A phenylalanine on one of the target's helices stood out at this site, an aromatic ring amid a mixture of greasy side chains and polar loops. The target was an ASCH domain-containing protein from Novosphingobium, and the starting design was an 88-residue helical minibinder. All structures and binding effects described here were computed, and none was measured.

Target sequence: MKALTVHQPFASLIMAGAKPYEFRSWRPHAAMIGQRVVIHASSRKISKPLAADLFVAVRDQALSSIVTATLDPAKALPVLARAWEPAGEPLPLSAGLGTVIIGQPIPAQEVADAPGLPLAEGEQDLWAWPMLDVQRWTQPAPESGAQRFWHWTRS

Starting binder: MSRIEEKVEEAREVYRELKREFEEAKRRYRRNPNSPATREEVRRVERRIEEFLDKLEELLERAEHNPASSREIEKMLAFAQYYLELLS

That phenylalanine was target F10. Binder helix 3 lay against it and against target P49 and L50, helix 2 met target R44, and helix 1 reached the target loop around G122 and D125. Every change was made in the binder, and each variant was compared with the reference, the best design up to that point.

## Variant 1

Carrying K26->Q, E85->H and L86->F, the binder was predicted to interact far more strongly than the starting design. On helix 3, H85 kept the glutamate's contact with target F10 and added a hydrogen bond to target E22, plausibly a better neighbor for histidine than for another acid. L86 had only grazed the target, whereas F86 packed against its F23, V67 and L126. On helix 1, Q26 exchanged a hydrogen bond to the target's G122 backbone for contact with its S25. The credit could not be divided, and all three changes entered the reference.

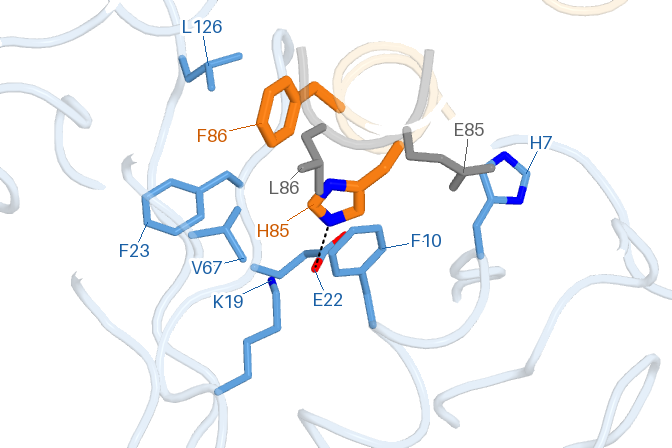
L86->F and E85->H, with old side chains in gray, new ones in orange and target residues, including F10, E22, F23, V67 and L126, in blue. Only one of the repeated predictions is pictured each time, with dashes for its possible hydrogen bonds; only those that persist from model to model count as bonds in the text.

## Variant 2

With L87->Q, the modelled association was disfavored relative to the reference. Near the end of helix 3, a backbone hydrogen bond to target W26 gave way to a hydrogen bond with target S25. The binder shifted and helix 1 lost contacts, which the new bond apparently did not repay.

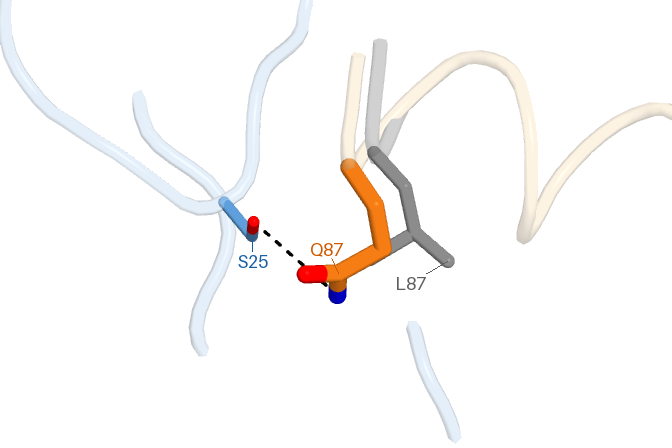
L87->Q with target S25.

## Variant 3

H85->F was a probable large impairment to predicted binding. Phenylalanine packed against target H7 and F10 but could not hydrogen-bond to target E22. This isolated change suggested that the position needed histidine's polar nitrogens as well as a ring.

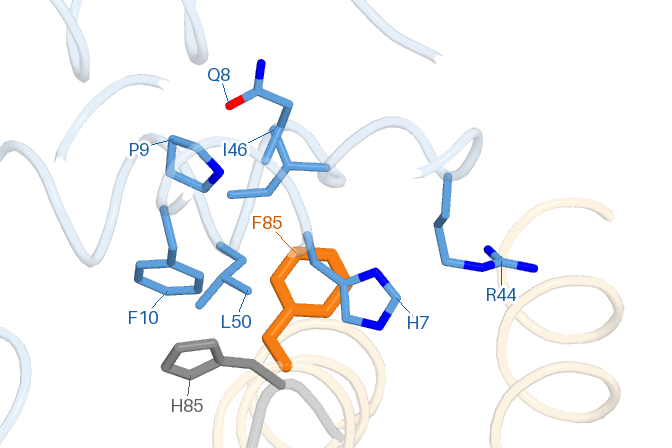
H85->F among target residues including H7, F10 and R44.

## Variant 4

The change Y83->N left the predicted hold about as tight as before. The helix 3 tyrosine had rested on target G122, which the shorter asparagine hardly reached, so that packing seemed dispensable. The reference kept Y83.

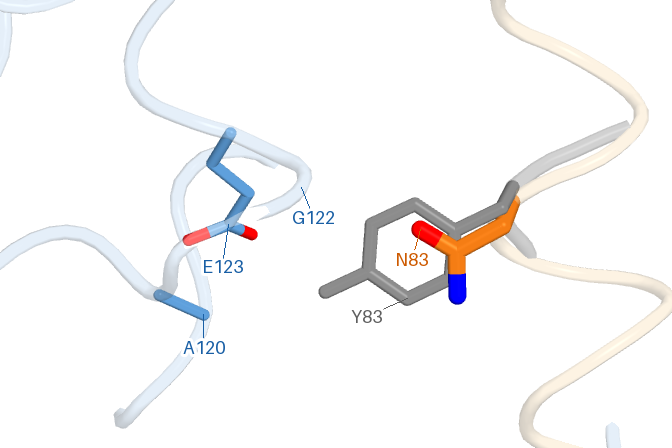
Y83->N beside target A120, G122 and E123.

## Variant 5

Carrying E23->D, R27->Y and Y29->P on helix 1, the binder roughly matched the reference in computed strength. D23 withdrew from the like-charged target E121, Y27 found no stable partner, and P29 gave up the tyrosine's packing on target S25 and W26. Relieved repulsion may have offset lost packing. None was retained.

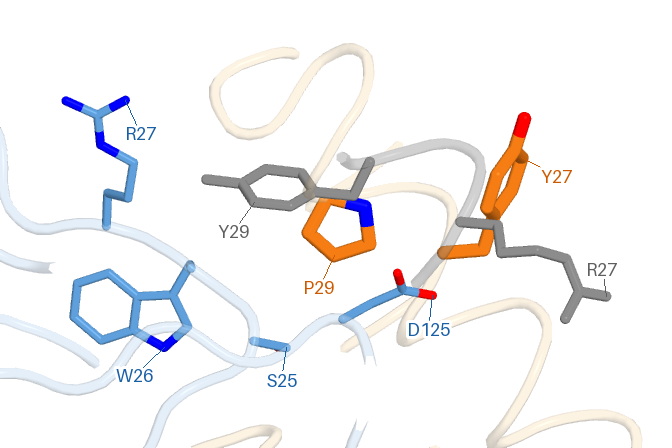
Y29->P and R27->Y near target S25, W26, R27 and D125.

## Variant 6

For E46->F with Y83->E, the predicted association was strongly disfavored. On helix 2, E46 had brushed target Q147, and F46 made no lasting contact. E83 lost the packing on target G122, and the binder moved. Since asparagine had been tolerated at 83, the cause might have been the new charge near an acidic target loop, the unpartnered ring at 46, or both.

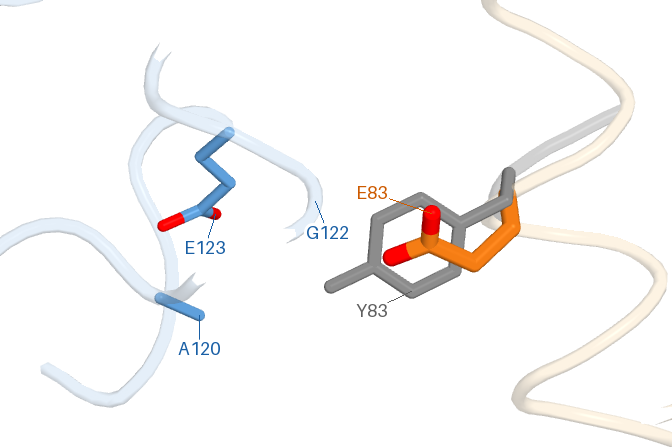
Y83->E beside target A120, G122 and E123.

## Variant 7

E74->A with F86->A was a probable impairment in the model. Both truncations removed helix 3 packing, from target P49 at position 74 and from target F23, V67 and L126 at position 86. A86 still bonded to target S25 through its backbone, but the binder shifted. Either loss could have contributed.

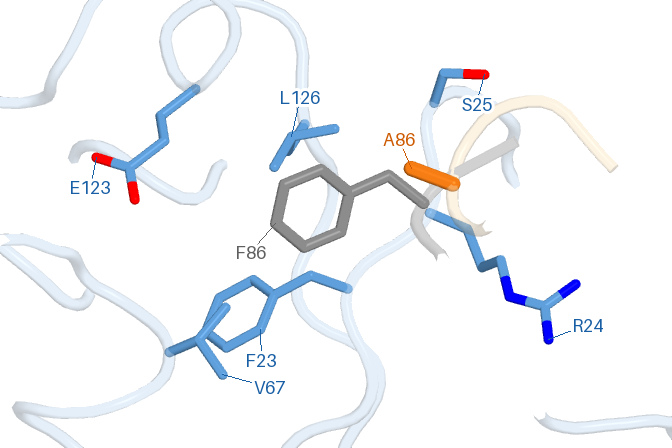
F86->A with target residues including F23, S25, V67 and L126.

## Variant 8

The changes were R39->N and Y82->L, and the predicted hold became tighter. On helix 3, Y82 had made broad contact, including hydrogen bonds to target E123 and the V67 backbone. L82 gave this up and packed on target F10, a natural partner for leucine. On helix 2, R39 had lacked a steady partner, while N39 just reached target R148, perhaps easing repulsion between arginines. Neither was tested alone, and both joined the reference.

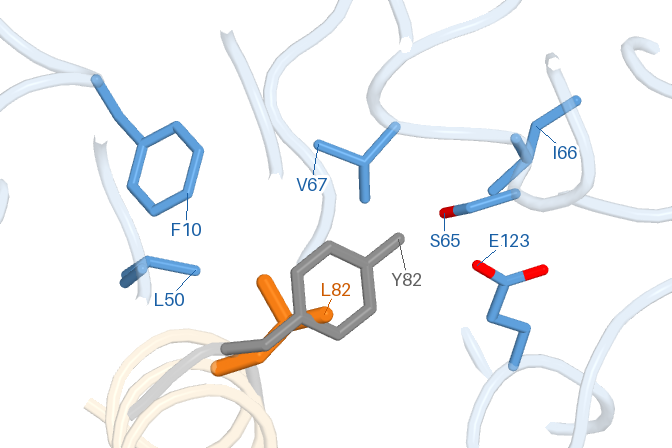
Y82->L among target residues including F10, L50, V67 and E123.

## Variant 9

Carrying R27->P and E50->D, the binder was expected to bind about as well as the reference. R27 on helix 1 and E50 on helix 2 had only skimmed target D125 and R44, respectively, and their replacements had no stable contacts. The binder moved, exchanging a salt bridge to target E121 for one to target R44, which may have balanced out. The reference stood.

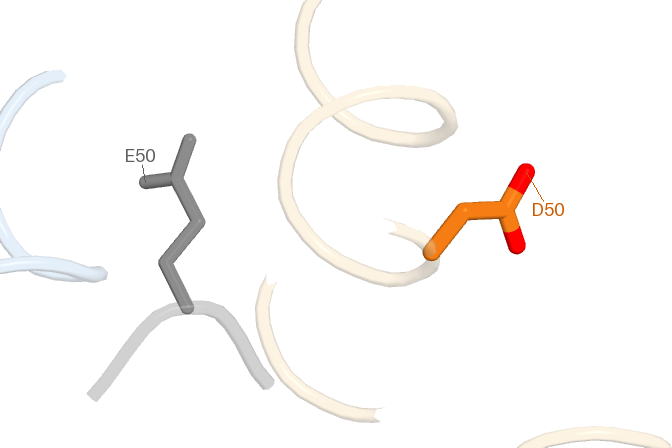
E50->D, with the old binder overlaid on the new pose and no target residue near enough to draw.

## Variant 10

With N39->S, F86->L and S88->R, the computed association was heavily disfavored. S39 lost touch with target R148, and L86 retained target V67 and L126 but no longer packed on F23. At the binder's C-terminus, R88 lay against target H7, and its backbone bonded to target W26 instead of R24. Losing the ring at 86 was a plausible cause, though not an isolated one.

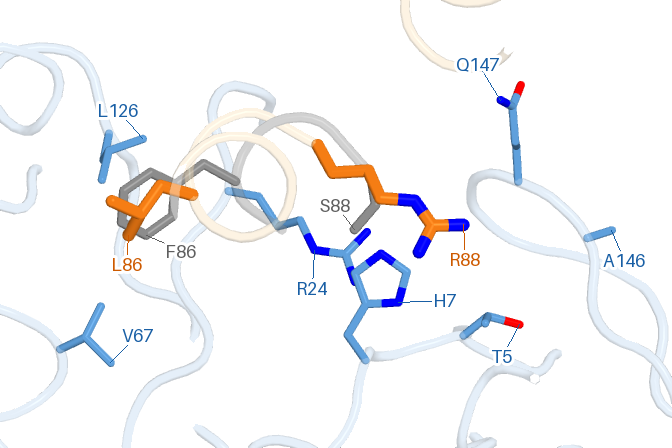
F86->L and S88->R with target residues including H7, R24, V67 and L126.

## Variant 11

Q81->M, L82->K and F86->L together were a probable large impairment to modelled binding. M81 left target L50 for H7 and R44, K82 left target F10 for L50, and L86 lost target F23 and V67. Helix 3 thus put a charge beside a leucine while giving up aromatic partners, and either could have hurt.

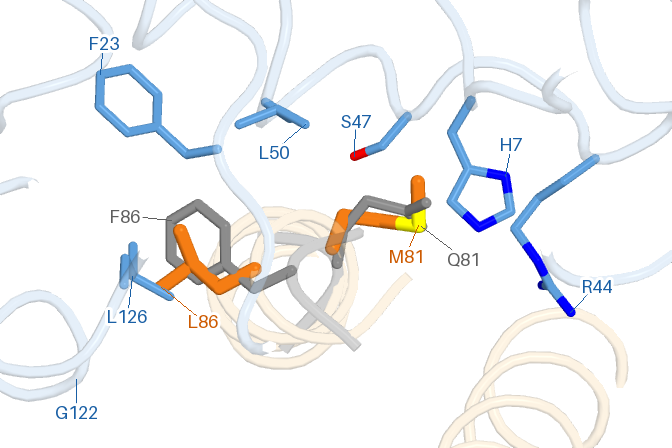
F86->L and Q81->M with target residues including H7, F23, R44, L50 and L126.

## Variant 12

The changes were H85->K and F86->L, and the predicted hold was far looser. The binder could not be placed reliably, so the new contacts were unknown. The variant removed both the histidine that met target F10 and E22 and the neighboring ring that met target F23, V67 and L126.

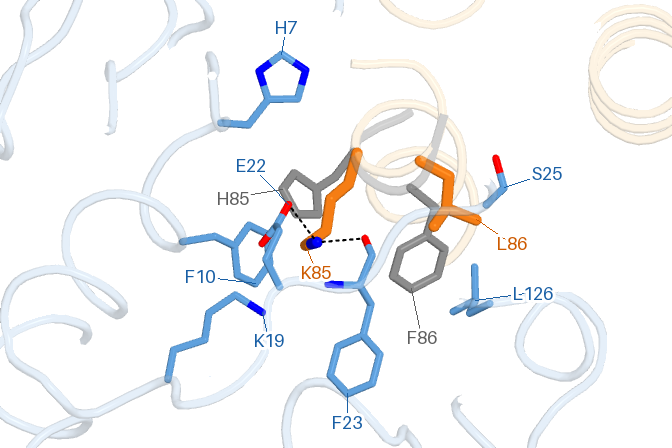
F86->L and H85->K with target residues including F10, E22, F23 and L126.

## Variant 13

Carrying L82->E and F86->I, the binder was predicted to interact much more weakly. Again no trustworthy arrangement emerged. An acid would be expected to suit target F10 poorly, and isoleucine might not span the patch that F86 had covered, but no contacts were available to check either idea.

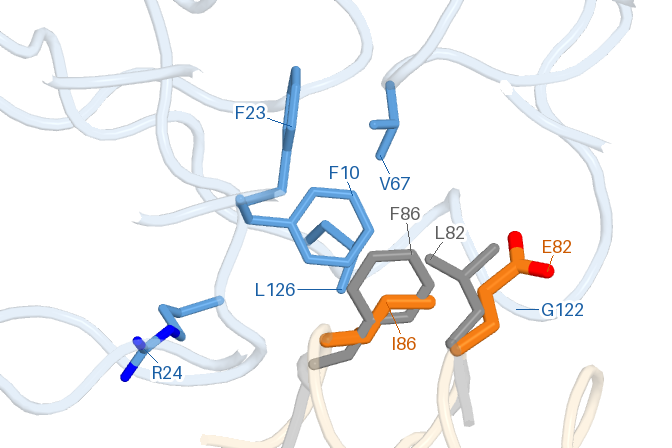
F86->I and L82->E with target residues including F10, F23, V67 and L126.

## Variant 14

For E46->W with S88->N, the modelled association was strongly disfavored. W46 found no steady partner. N88 kept the backbone bond to target R24 and added contacts with target T5 and H7, yet the binder shifted and helix 1 lost its salt bridge to target E121. As in variant 6, an aromatic at 46 accompanied a displaced binder, though never as the sole change.

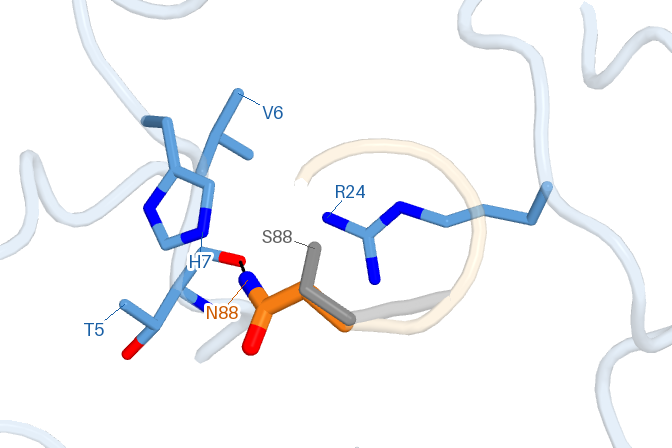
S88->N with target T5, V6, H7 and R24.

## Variant 15

L87->M was a probable impairment to computed binding. Both side chains lay only lightly against target S25, W26 and R148. Binder F22 lost its packing on target G122 while binder H85 gained target H7, but the contacts offered no clear explanation.

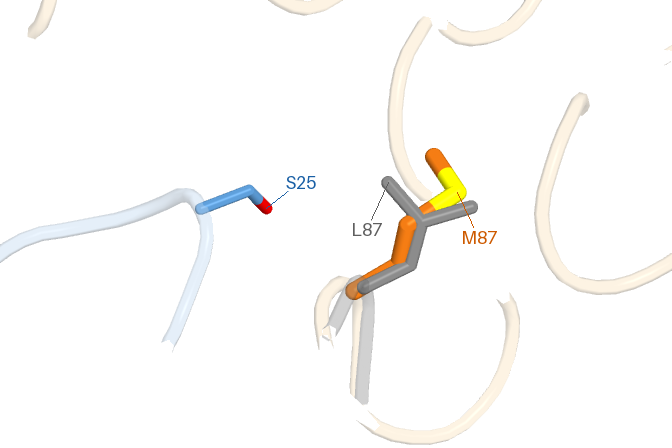
L87->M with target S25.

## Variant 16

The change V42->F tightened the predicted hold. On helix 2, valine had scarcely reached target R148, whereas the longer phenylalanine packed on target S25. Binder Q26 and Y29 also gained hydrogen bonds, to target S25 and the G122 and R27 backbones. The ring probably filled a gap and helped seat helix 1, and it was kept.

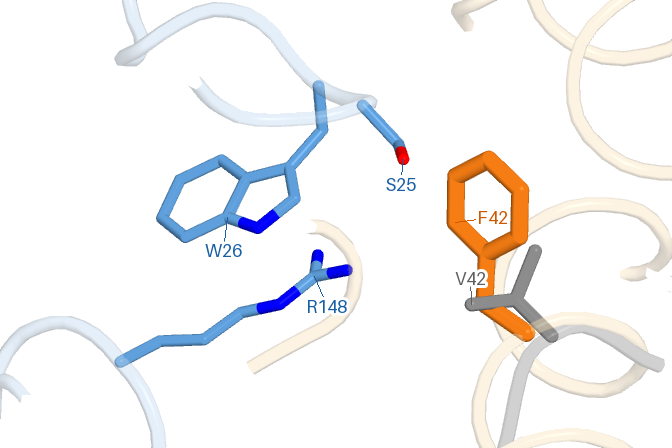
V42->F with target S25, W26 and R148.

## What the target wanted

The best design was variant 16, predicted to bind far better than the start. It carried K26->Q, R39->N, V42->F, Y82->L, E85->H and L86->F.

Final binder: MSRIEEKVEEAREVYRELKREFEEAQRRYRRNPNSPATNEEFRRVERRIEEFLDKLEELLERAEHNPASSREIEKMLAFAQLYLHFLS

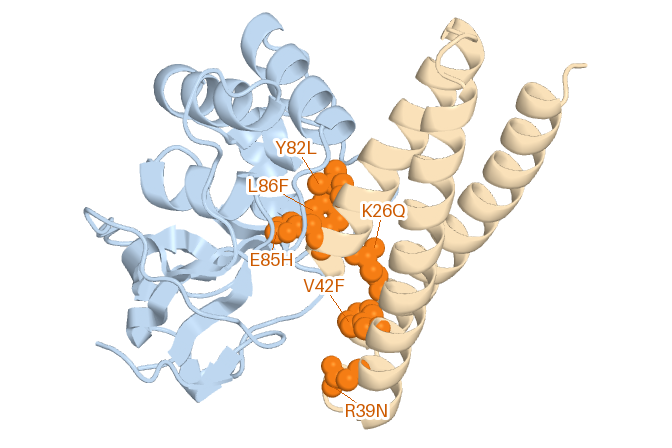
The whole final complex, with the target in pale blue, the binder in pale orange and side chains differing from the start as orange spheres.

The predictions favored an interface centered on the end of binder helix 3. Position 85 called for a polar ring, with histidine both packing on target F10 and hydrogen-bonding to target E22. Phenylalanine at 86 covered target F23, V67 and L126, and every variant replacing it fared worse, although each carried other changes. An uncharged, greasy leucine suited 82, beside target F10. Leucine also beat glutamine and methionine at 87, where the binder's tail bonded to the target through its backbone.

Away from that core, the predictions favored phenylalanine at binder position 42, against target S25. Binder Q26 and N39 supplied hydrogen bonds in the final model, though neither was tested alone, while positions 27 and 29 seemed tolerant. The predictions argued against a purely hydrophobic ring at 85 and, less certainly because changes came together, against smaller side chains at 86, charges at 82, 83 or 85, aromatics at 46 and larger residues at 88.